# Designing a minibinder against a family 9 glycosyltransferase

The target is a glycosyltransferase family 9 protein from Ignavibacteria bacterium.

Target sequence: MKTNSLTSLKDNNRFFETLRSRLGYLIASRTFLKKSDAKESYAPQSFSGFVADAESFLIVMPESSEDFSNALEFAGLIMKKGKKVSLFVKEDKIANLWHNSYYNYIQVKPEDMTRLELPKRRFAHMLRQEKFDVVVDLNIPENIYCSVAANLVDSKYRIGFRKRNSDKFYNLQIINNEINSAFSYRNLLNSLQMF

Starting binder: DRVDELAEELREEFGAEATLVILRIRQPPRSPETPEELARSMRERRPDPEVILLPPRELEDGRTVAIYVRFPKEGNPEIDERILERVRRFARQ

A model of the two together, with the target as the first chain:
Amino acid sequence: MKTNSLTSLKDNNRFFETLRSRLGYLIASRTFLKKSDAKESYAPQSFSGFVADAESFLIVMPESSEDFSNALEFAGLIMKKGKKVSLFVKEDKIANLWHNSYYNYIQVKPEDMTRLELPKRRFAHMLRQEKFDVVVDLNIPENIYCSVAANLVDSKYRIGFRKRNSDKFYNLQIINNEINSAFSYRNLLNSLQMF
Amino acid sequence: DRVDELAEELREEFGAEATLVILRIRQPPRSPETPEELARSMRERRPDPEVILLPPRELEDGRTVAIYVRFPKEGNPEIDERILERVRRFARQ
């Protein structure tokens, strides 16, 4: 009798990844996202024209290497519109940007994360000192660390893709019918032009 | 929710022929603008007059607005009409 152990291992790994994600979300909600307090920086604000009026952007870069190149194009197009662009990026990916002095960087080092891939206290405190007009999280799949980071910085507008629990992290979400990140980021950019 | 289901259905049926985006906007509790005012502002800022924004739909939480946006591809007007009819049927439910 030949068991399908590879299929069983893949199913177990998916289960544990799902459970880990839910645990990270629960901890993030209690530790970093105060339900009403975290969102009370929402003085009465309009979404009309908020992108046109914004001066500073934080782009939360995707962890996927394939998506990273497409995200750099997105950030470049925002900068070409005269915006100040900062990138939230893992330290090891900065080496791939070695001729690019156009961006400010918020670097993420391995020691800044907990075992659950949440920001450690000192790094979270540092992020709370940062202020941007708009935060754009370009991670298409769930990434709790990046979602939490997008909410720790001080901003009135947080933009992300529709995904599990995204209502807690973003006040503007895009649902689009493209799977490829190049098209997804283009759709997002085109949508933002109408604000 | 039902907006997410519609988005997946449209992607499955029309994904090769049209680009459909749904924007979910969580307005503040005392928003200075109505969903209709926001949609009007967005229509005025369109980069291309062929971009179509459907009337905004408020979700049951009273704060979230869904705005359906169709971006042109070199498309078939018949396909565009089928997409719009599907969205209109959804909005009437």
């Amino acid at each position: 009798m030949k068991t399908n152990s590879l299929t069983s291992l893949k199913d177990n790994n998916r289960f544990f990844e799902t459970l880990r994600s839910r645990l990270g979300y629960l901890i993030a909600s209690r530790t970093f996202l105060k339900k009403s307090d975290a969102k009370e920086s929402y003085a009465p604000q309009s979404f009309s024209g908020f992108v046109a009026d914004a001066e500073s952007f934080l782009i939360v870069m995707p962890e996927s290497s394939e998506d990273f190149s497409n995200a750099l194009e997105f950030a470049g197009l925002i900068m070409k519109k005269g915006k100040k662009v900062s990138l939230f990026v893992k330290e090891d990916k900065i080496a791939n940007l070695w001729h690019n002095s156009y961006y400010n960087y918020i670097q993420v080092k391995p020691e800044d994360m907990t075992r659950l891939e949440l920001p450690k206290r000192r790094f979270a405190h540092m992020l709370r000192q940062e202020k941007f007009d708009v935060v754009v999280d370009l991670n298409i799949p769930e990434n709790i660390y990046c979602s939490v980071a997008a909410n720790l910085v001080d901003s009135k507008y947080r933009i992300g893709f529709r995904k599990r629990n995204s209502d807690k992290f973003y006040n503007l979400q895009i649902i689009n019918n493209e799977i490829n990140s190049a098209f997804s980021y283009r759709n997002l950019l085109n949508s933002l032009q109408m604000f | 929710d039902r907006v997410d289901e519609l988005a997946e259905e449209l992607r499955e049926e029309f994904g090769a022929e049209a680009t459909l985006v749904i924007l979910r906007i969580r307005q503040p509790p005392r928003s200075p603008e109505t969903p209709e005012e926001l949609a009007r502002s967005m229509r005025e800022r369109r980069p291309d007059p062929e971009v179509i924004l459907l009337p905004p739909r408020e979700l049951e939480d009273g704060r979230t607005v869904a705005i359906y946006v169709r971006f042109p591809k070199e498309g078939n007007p018949e396909i565009d009409e089928r997409i719009l009819e599907r969205v209109r049927r959804f909005a009437r439910q």

All structures and binding changes here are computed predictions, not measurements.

## The helices and the pairing strand

Round 1 tries M42Q in the binder's helix 2, where methionine rests against target M194 and F195. What the swap produces is much weaker predicted binding, so the starting design remains the running best. Q42 holds no steady contact with the target, and the binder shifts position. A polar amide is probably a poor substitute for methionine on this hydrophobic patch.

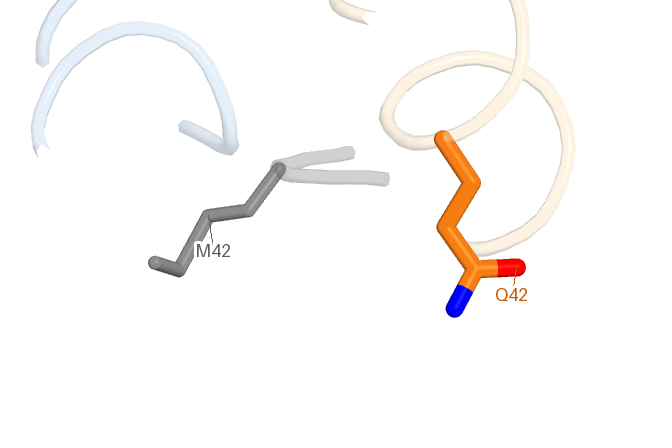
M42Q, with the old binder laid onto the new pose: old side chain gray, new orange, and target residues (blue in other close-ups) too distant to draw. The close-ups each come from a single predicted structure, whose polar contacts are dashed; the discussion ignores those that don't recur across predictions.

Round 2 makes E81D in helix 3, shortening a side chain with no stable target contact. Carrying it, the binder is predicted to bind about as well as the running best, and the swap is dropped. D81 is equally uninvolved, which may explain the result, although binder R26 gains a salt bridge to target E40.

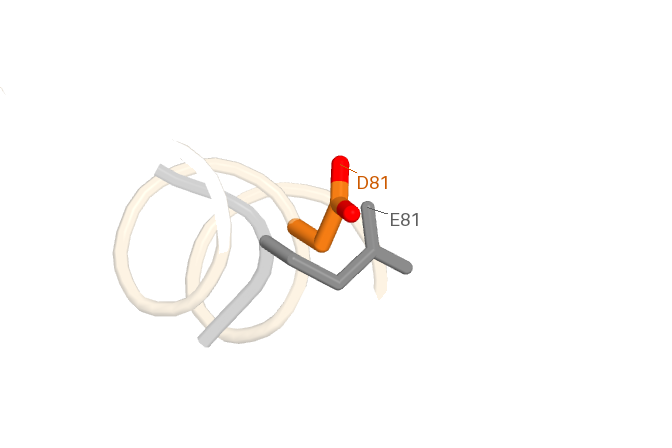
E81D, with no target residue near enough to draw.

In round 3, consider I22V. Binder I22, in strand 1, meets target I175 through backbone hydrogen bonding and packing. The swap leaves predicted binding about the same and is not kept. V22 preserves both interactions, so the smaller β-branched residue seems sufficient in this design.

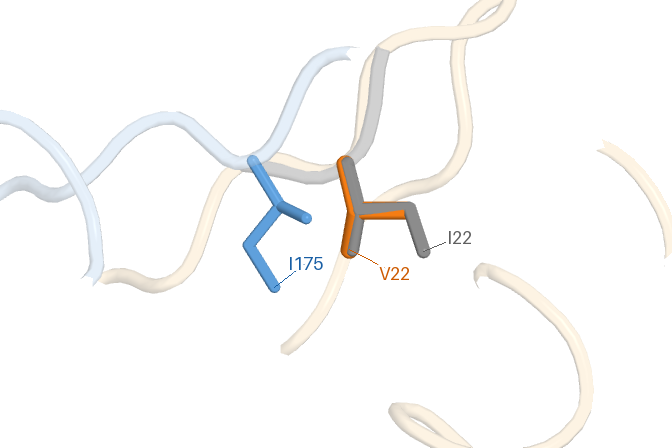
I22V beside target I175.

## The loop after strand 1 and the adjoining helix

Round 4 brings P32I to a loop proline lying against target P44, Q45 and S46. The result is essentially unaltered predicted binding, and proline stays. I32 loses target P44, still touches Q45 and S46, and adds a backbone hydrogen bond with Q45. Unlike proline, isoleucine has a backbone NH to donate, and the gain may offset the loss.

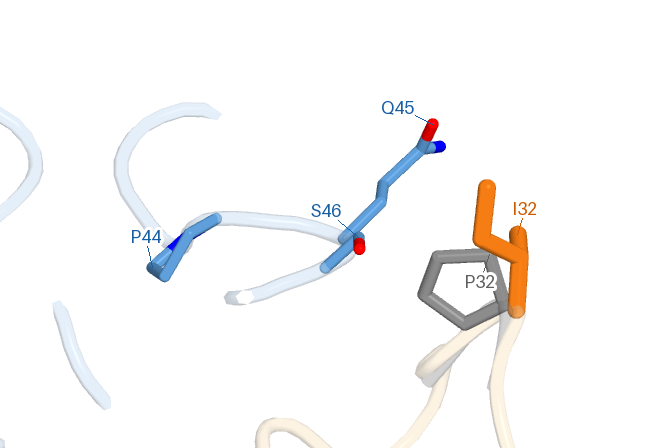
P32I with target P44, Q45 and S46.

Round 5 tests R45P in helix 2, where arginine leans on target M194 and F195. With this swap, the binder is greatly impaired in predicted binding relative to the running best. The variant cannot be placed reliably on the target, so its contacts are unknown. Proline interrupts helical hydrogen bonding and plausibly distorts the helix that also carries binder M42.

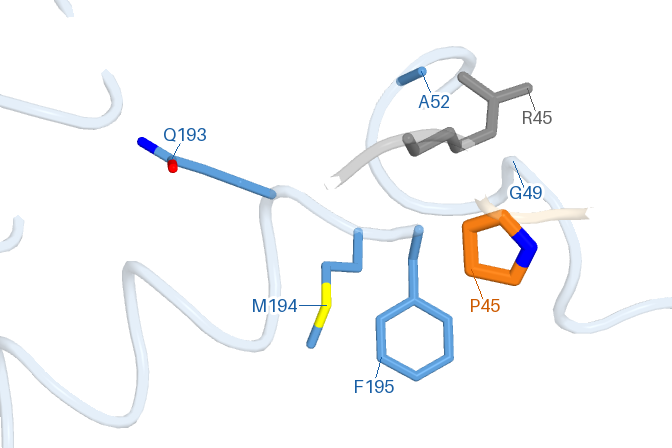
R45P laid onto the earlier design's pose, with target G49, A52, Q193, M194 and F195.

Round 6 turns to E33D. This loop glutamate touches target S46 and hydrogen-bonds to S46, S48 and the backbone of F47 and S48. The swap hardly changes modelled binding and is set aside. D33 retains only the hydrogen bonds to the serines, suggesting that a shorter carboxylate can still do the essential work.

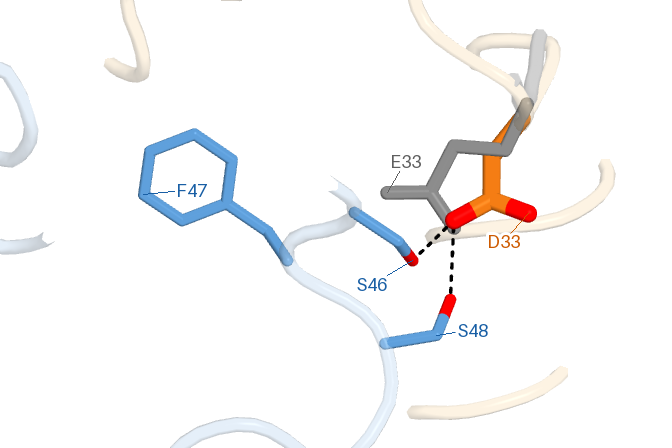
E33D with target S46, F47 and S48.

## The strands and their neighboring loops

Round 7 introduces R70M in strand 4, where arginine makes no lasting target contact. What it produces is tighter predicted binding, and the variant becomes the running best. M70 settles against target S191 and M194, probably extending the cover over the hydrophobic patch with an uncharged, flexible side chain.

Other changes may contribute. Binder R26 gains a salt bridge to target E40 and a hydrogen bond to the backbone of target D167, while nearing the like charge of target R158. Binder R11, V69 and F71 lose their packing against the target.

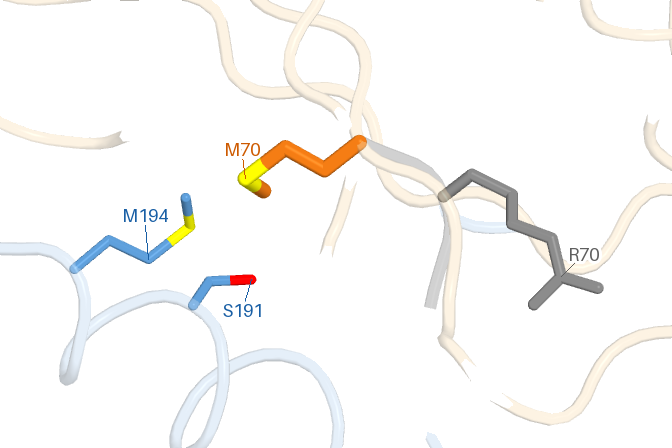
R70M with target S191 and M194.

Round 8 tries R24Y in strand 1. The arginine touches target Q173 and pairs with its backbone, forms a salt bridge with target D167, and sits near positively charged target R162. Carrying tyrosine, the binder is about level with the running best in predicted binding, so arginine stays. Y24 keeps the backbone pairing and lies against target R162 and I175. New packing and relief of repulsion may balance the lost salt bridge.

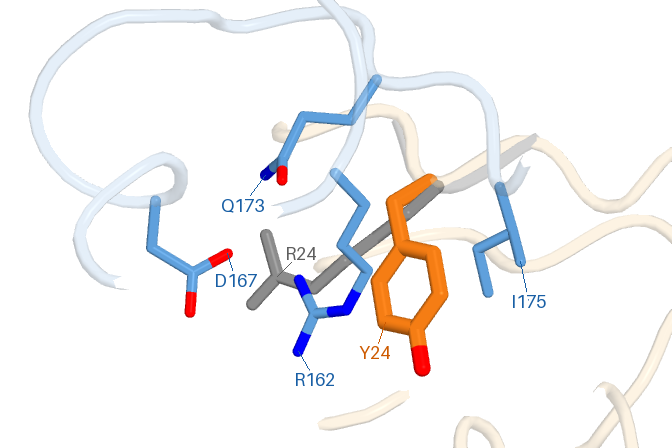
R24Y among target R162, D167, Q173 and I175.

For round 9, take E33H, which replaces the loop glutamate hydrogen-bonded to target S46, F47 and S48. It is predicted to hurt binding severely and is discarded. H33 touches target S46 and S48 without those hydrogen bonds, and binder L38 loses target F47. Since aspartate is tolerated, the site appears to favor a carboxylate, which readily accepts hydrogen bonds from serine hydroxyls.

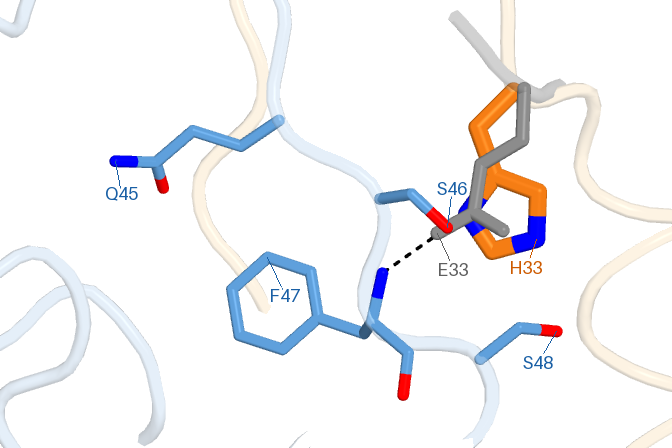
E33H with target Q45, S46, F47 and S48.

Round 10 makes A18V in the loop before strand 1, where alanine only grazes target N177. The swap yields stronger predicted binding and joins R70M in the running best. V18 is still in only marginal contact with target N177. Binder R11 regains its packing on that residue, while binder L23 loses target S191 and binder P29 loses target S41. These contacts do not clearly explain the gain.

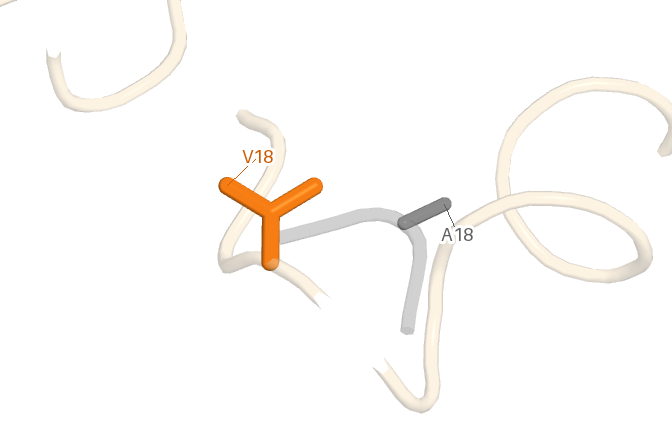
A18V, with the old binder laid onto the new pose and no target residue close enough to show.

## Packing along helix 2 and strand 1

Round 11 applies R45N to the helix 2 arginine that lies across target M194 and F195. Bearing asparagine, the binder falls behind the running best in predicted binding. N45 touches target M194 and hydrogen-bonds to its backbone, but no longer reaches F195. Arginine's long aliphatic stem probably supplies packing that a short polar residue cannot replace.

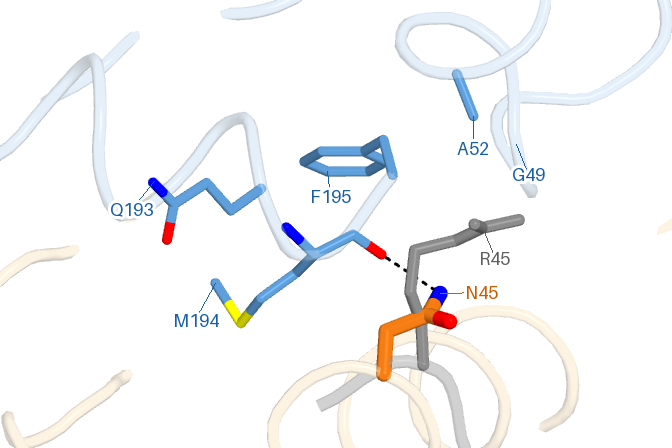
R45N with target G49, A52, Q193, M194 and F195.

Round 12 returns to I22V, opposite target I175, now in a binder carrying A18V and R70M. It weakens predicted binding and is not adopted. V22 keeps the backbone pairing and packing, and binder L23 regains target S191, so the contacts offer no clear cause. The comparison with round 3 suggests that a swap tolerated in one background can be costly in another.

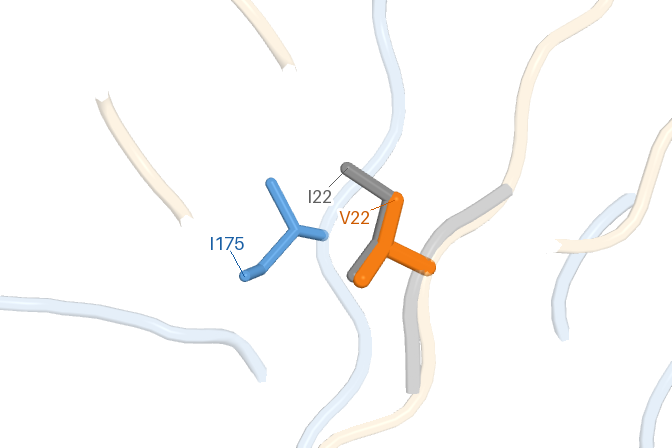
I22V next to target I175.

Round 13 tests I22F, enlarging the same strand residue that pairs with and presses against target I175. What follows is weaker modelled binding, and isoleucine stays. F22 maintains both interactions, while binder R24 replaces binder V3 in packing against target R162. Isoleucine may fit this design better than a smaller or larger residue, though the contacts at this position do not show why.

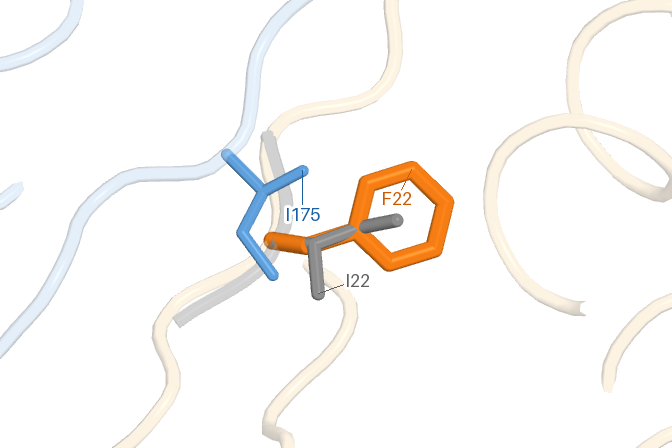
I22F beside target I175.

## The loops and the rim of the interface

Round 14 places P28D in the loop after strand 1, where proline nestles against target E40, P44 and Q45. With aspartate, the binder is expected to bind less well than the running best, which stands. D28 touches target Q45 and hydrogen-bonds to its backbone, but loses E40 and P44. The salt bridge from binder R26 to target E40 also disappears. Repulsion between the acidic side chains is a plausible cause, as is the loss of proline's rigidity.

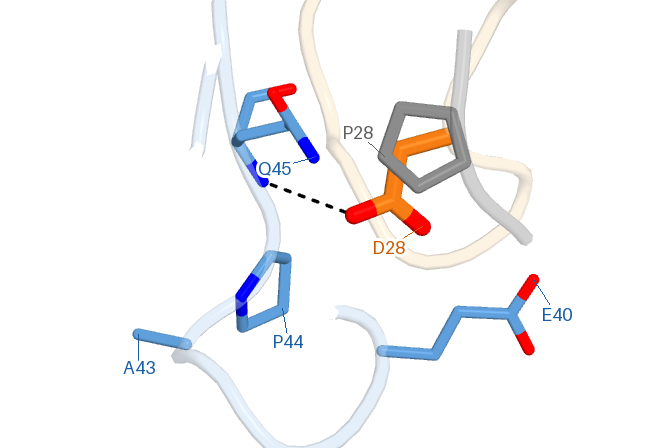
P28D with target E40, A43, P44 and Q45.

In round 15, consider S31P, at a loop serine that brushes target P44 and Q45. It reduces predicted binding and is left out. P31 has no persistent target contact, and among other rearrangements binder Q27 loses target F47. Proline may restrict the loop to a less suitable shape.

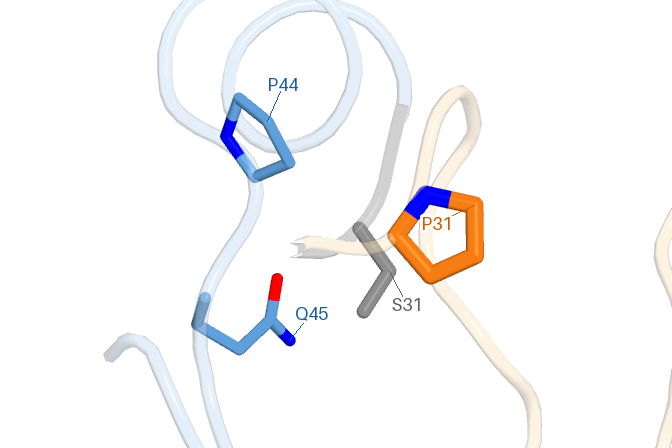
S31P with target P44 and Q45.

Round 16 makes R46Q just after helix 2, where arginine rests on target Q193 and M194. The swap produces much the same predicted binding and is not carried forward. Q46 touches the same residues, suggesting that this contact does not depend on a positive charge.

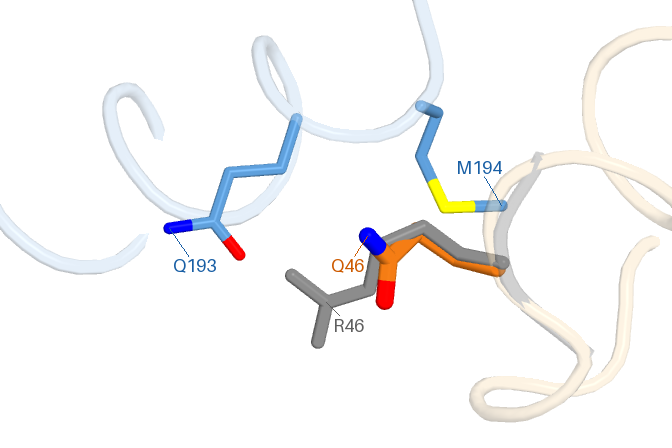
R46Q with target Q193 and M194.

Round 17 tries G15E in helix 1, where glycine makes only glancing contact with target N177. Carrying glutamate, the binder roughly matches the running best in computed binding, and glycine stays. E15 finds no steady partner on the target, so the added side chain probably contributes little to the interface.

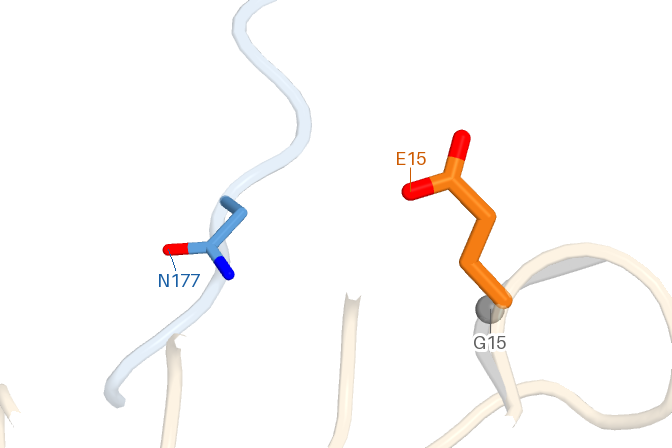
G15E with target N177.

## The whole interface

The best design overall carries A18V and R70M, and is predicted to bind far better than the starting binder.

Final binder: DRVDELAEELREEFGAEVTLVILRIRQPPRSPETPEELARSMRERRPDPEVILLPPRELEDGRTVAIYVMFPKEGNPEIDERILERVRRFARQ

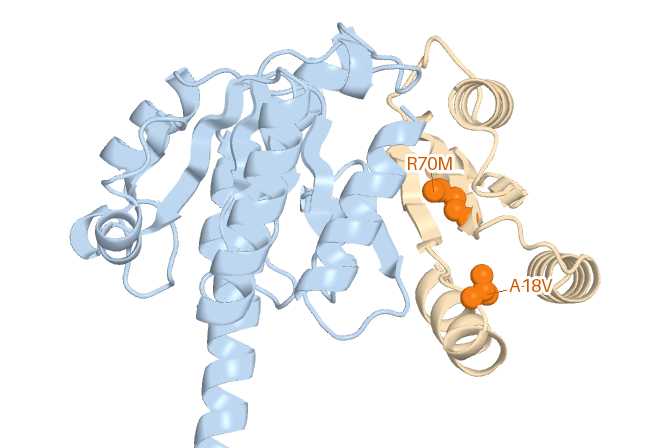
The final complex, with the target pale blue, the binder pale orange and the side chains changed by A18V and R70M as orange spheres.

The predictions favor a binder whose strand 1 pairs with the target backbone, joining binder I22, R24 and R26 to target I175, Q173 and N171. Between these positions, hydrophobic binder L23 and I25 pack against target F195 and its neighbors. Isoleucine is preferred to valine or phenylalanine at position 22 in the final background.

Around target M194 and F195, they favor long side chains with nonpolar surface: methionine at binder positions 42 and 70, and arginine at 45. Target S46 and S48 are best met by a carboxylate at binder position 33, either glutamate or aspartate. Proline suits binder position 28, and valine is favored at 18 for reasons that remain unclear.

The swaps predicted to cost most are glutamine at 42, proline within helix 2 at 45, and histidine at 33. The predictions also argue against a short polar residue at 45, proline at 31, and an acid at 28 beside target E40.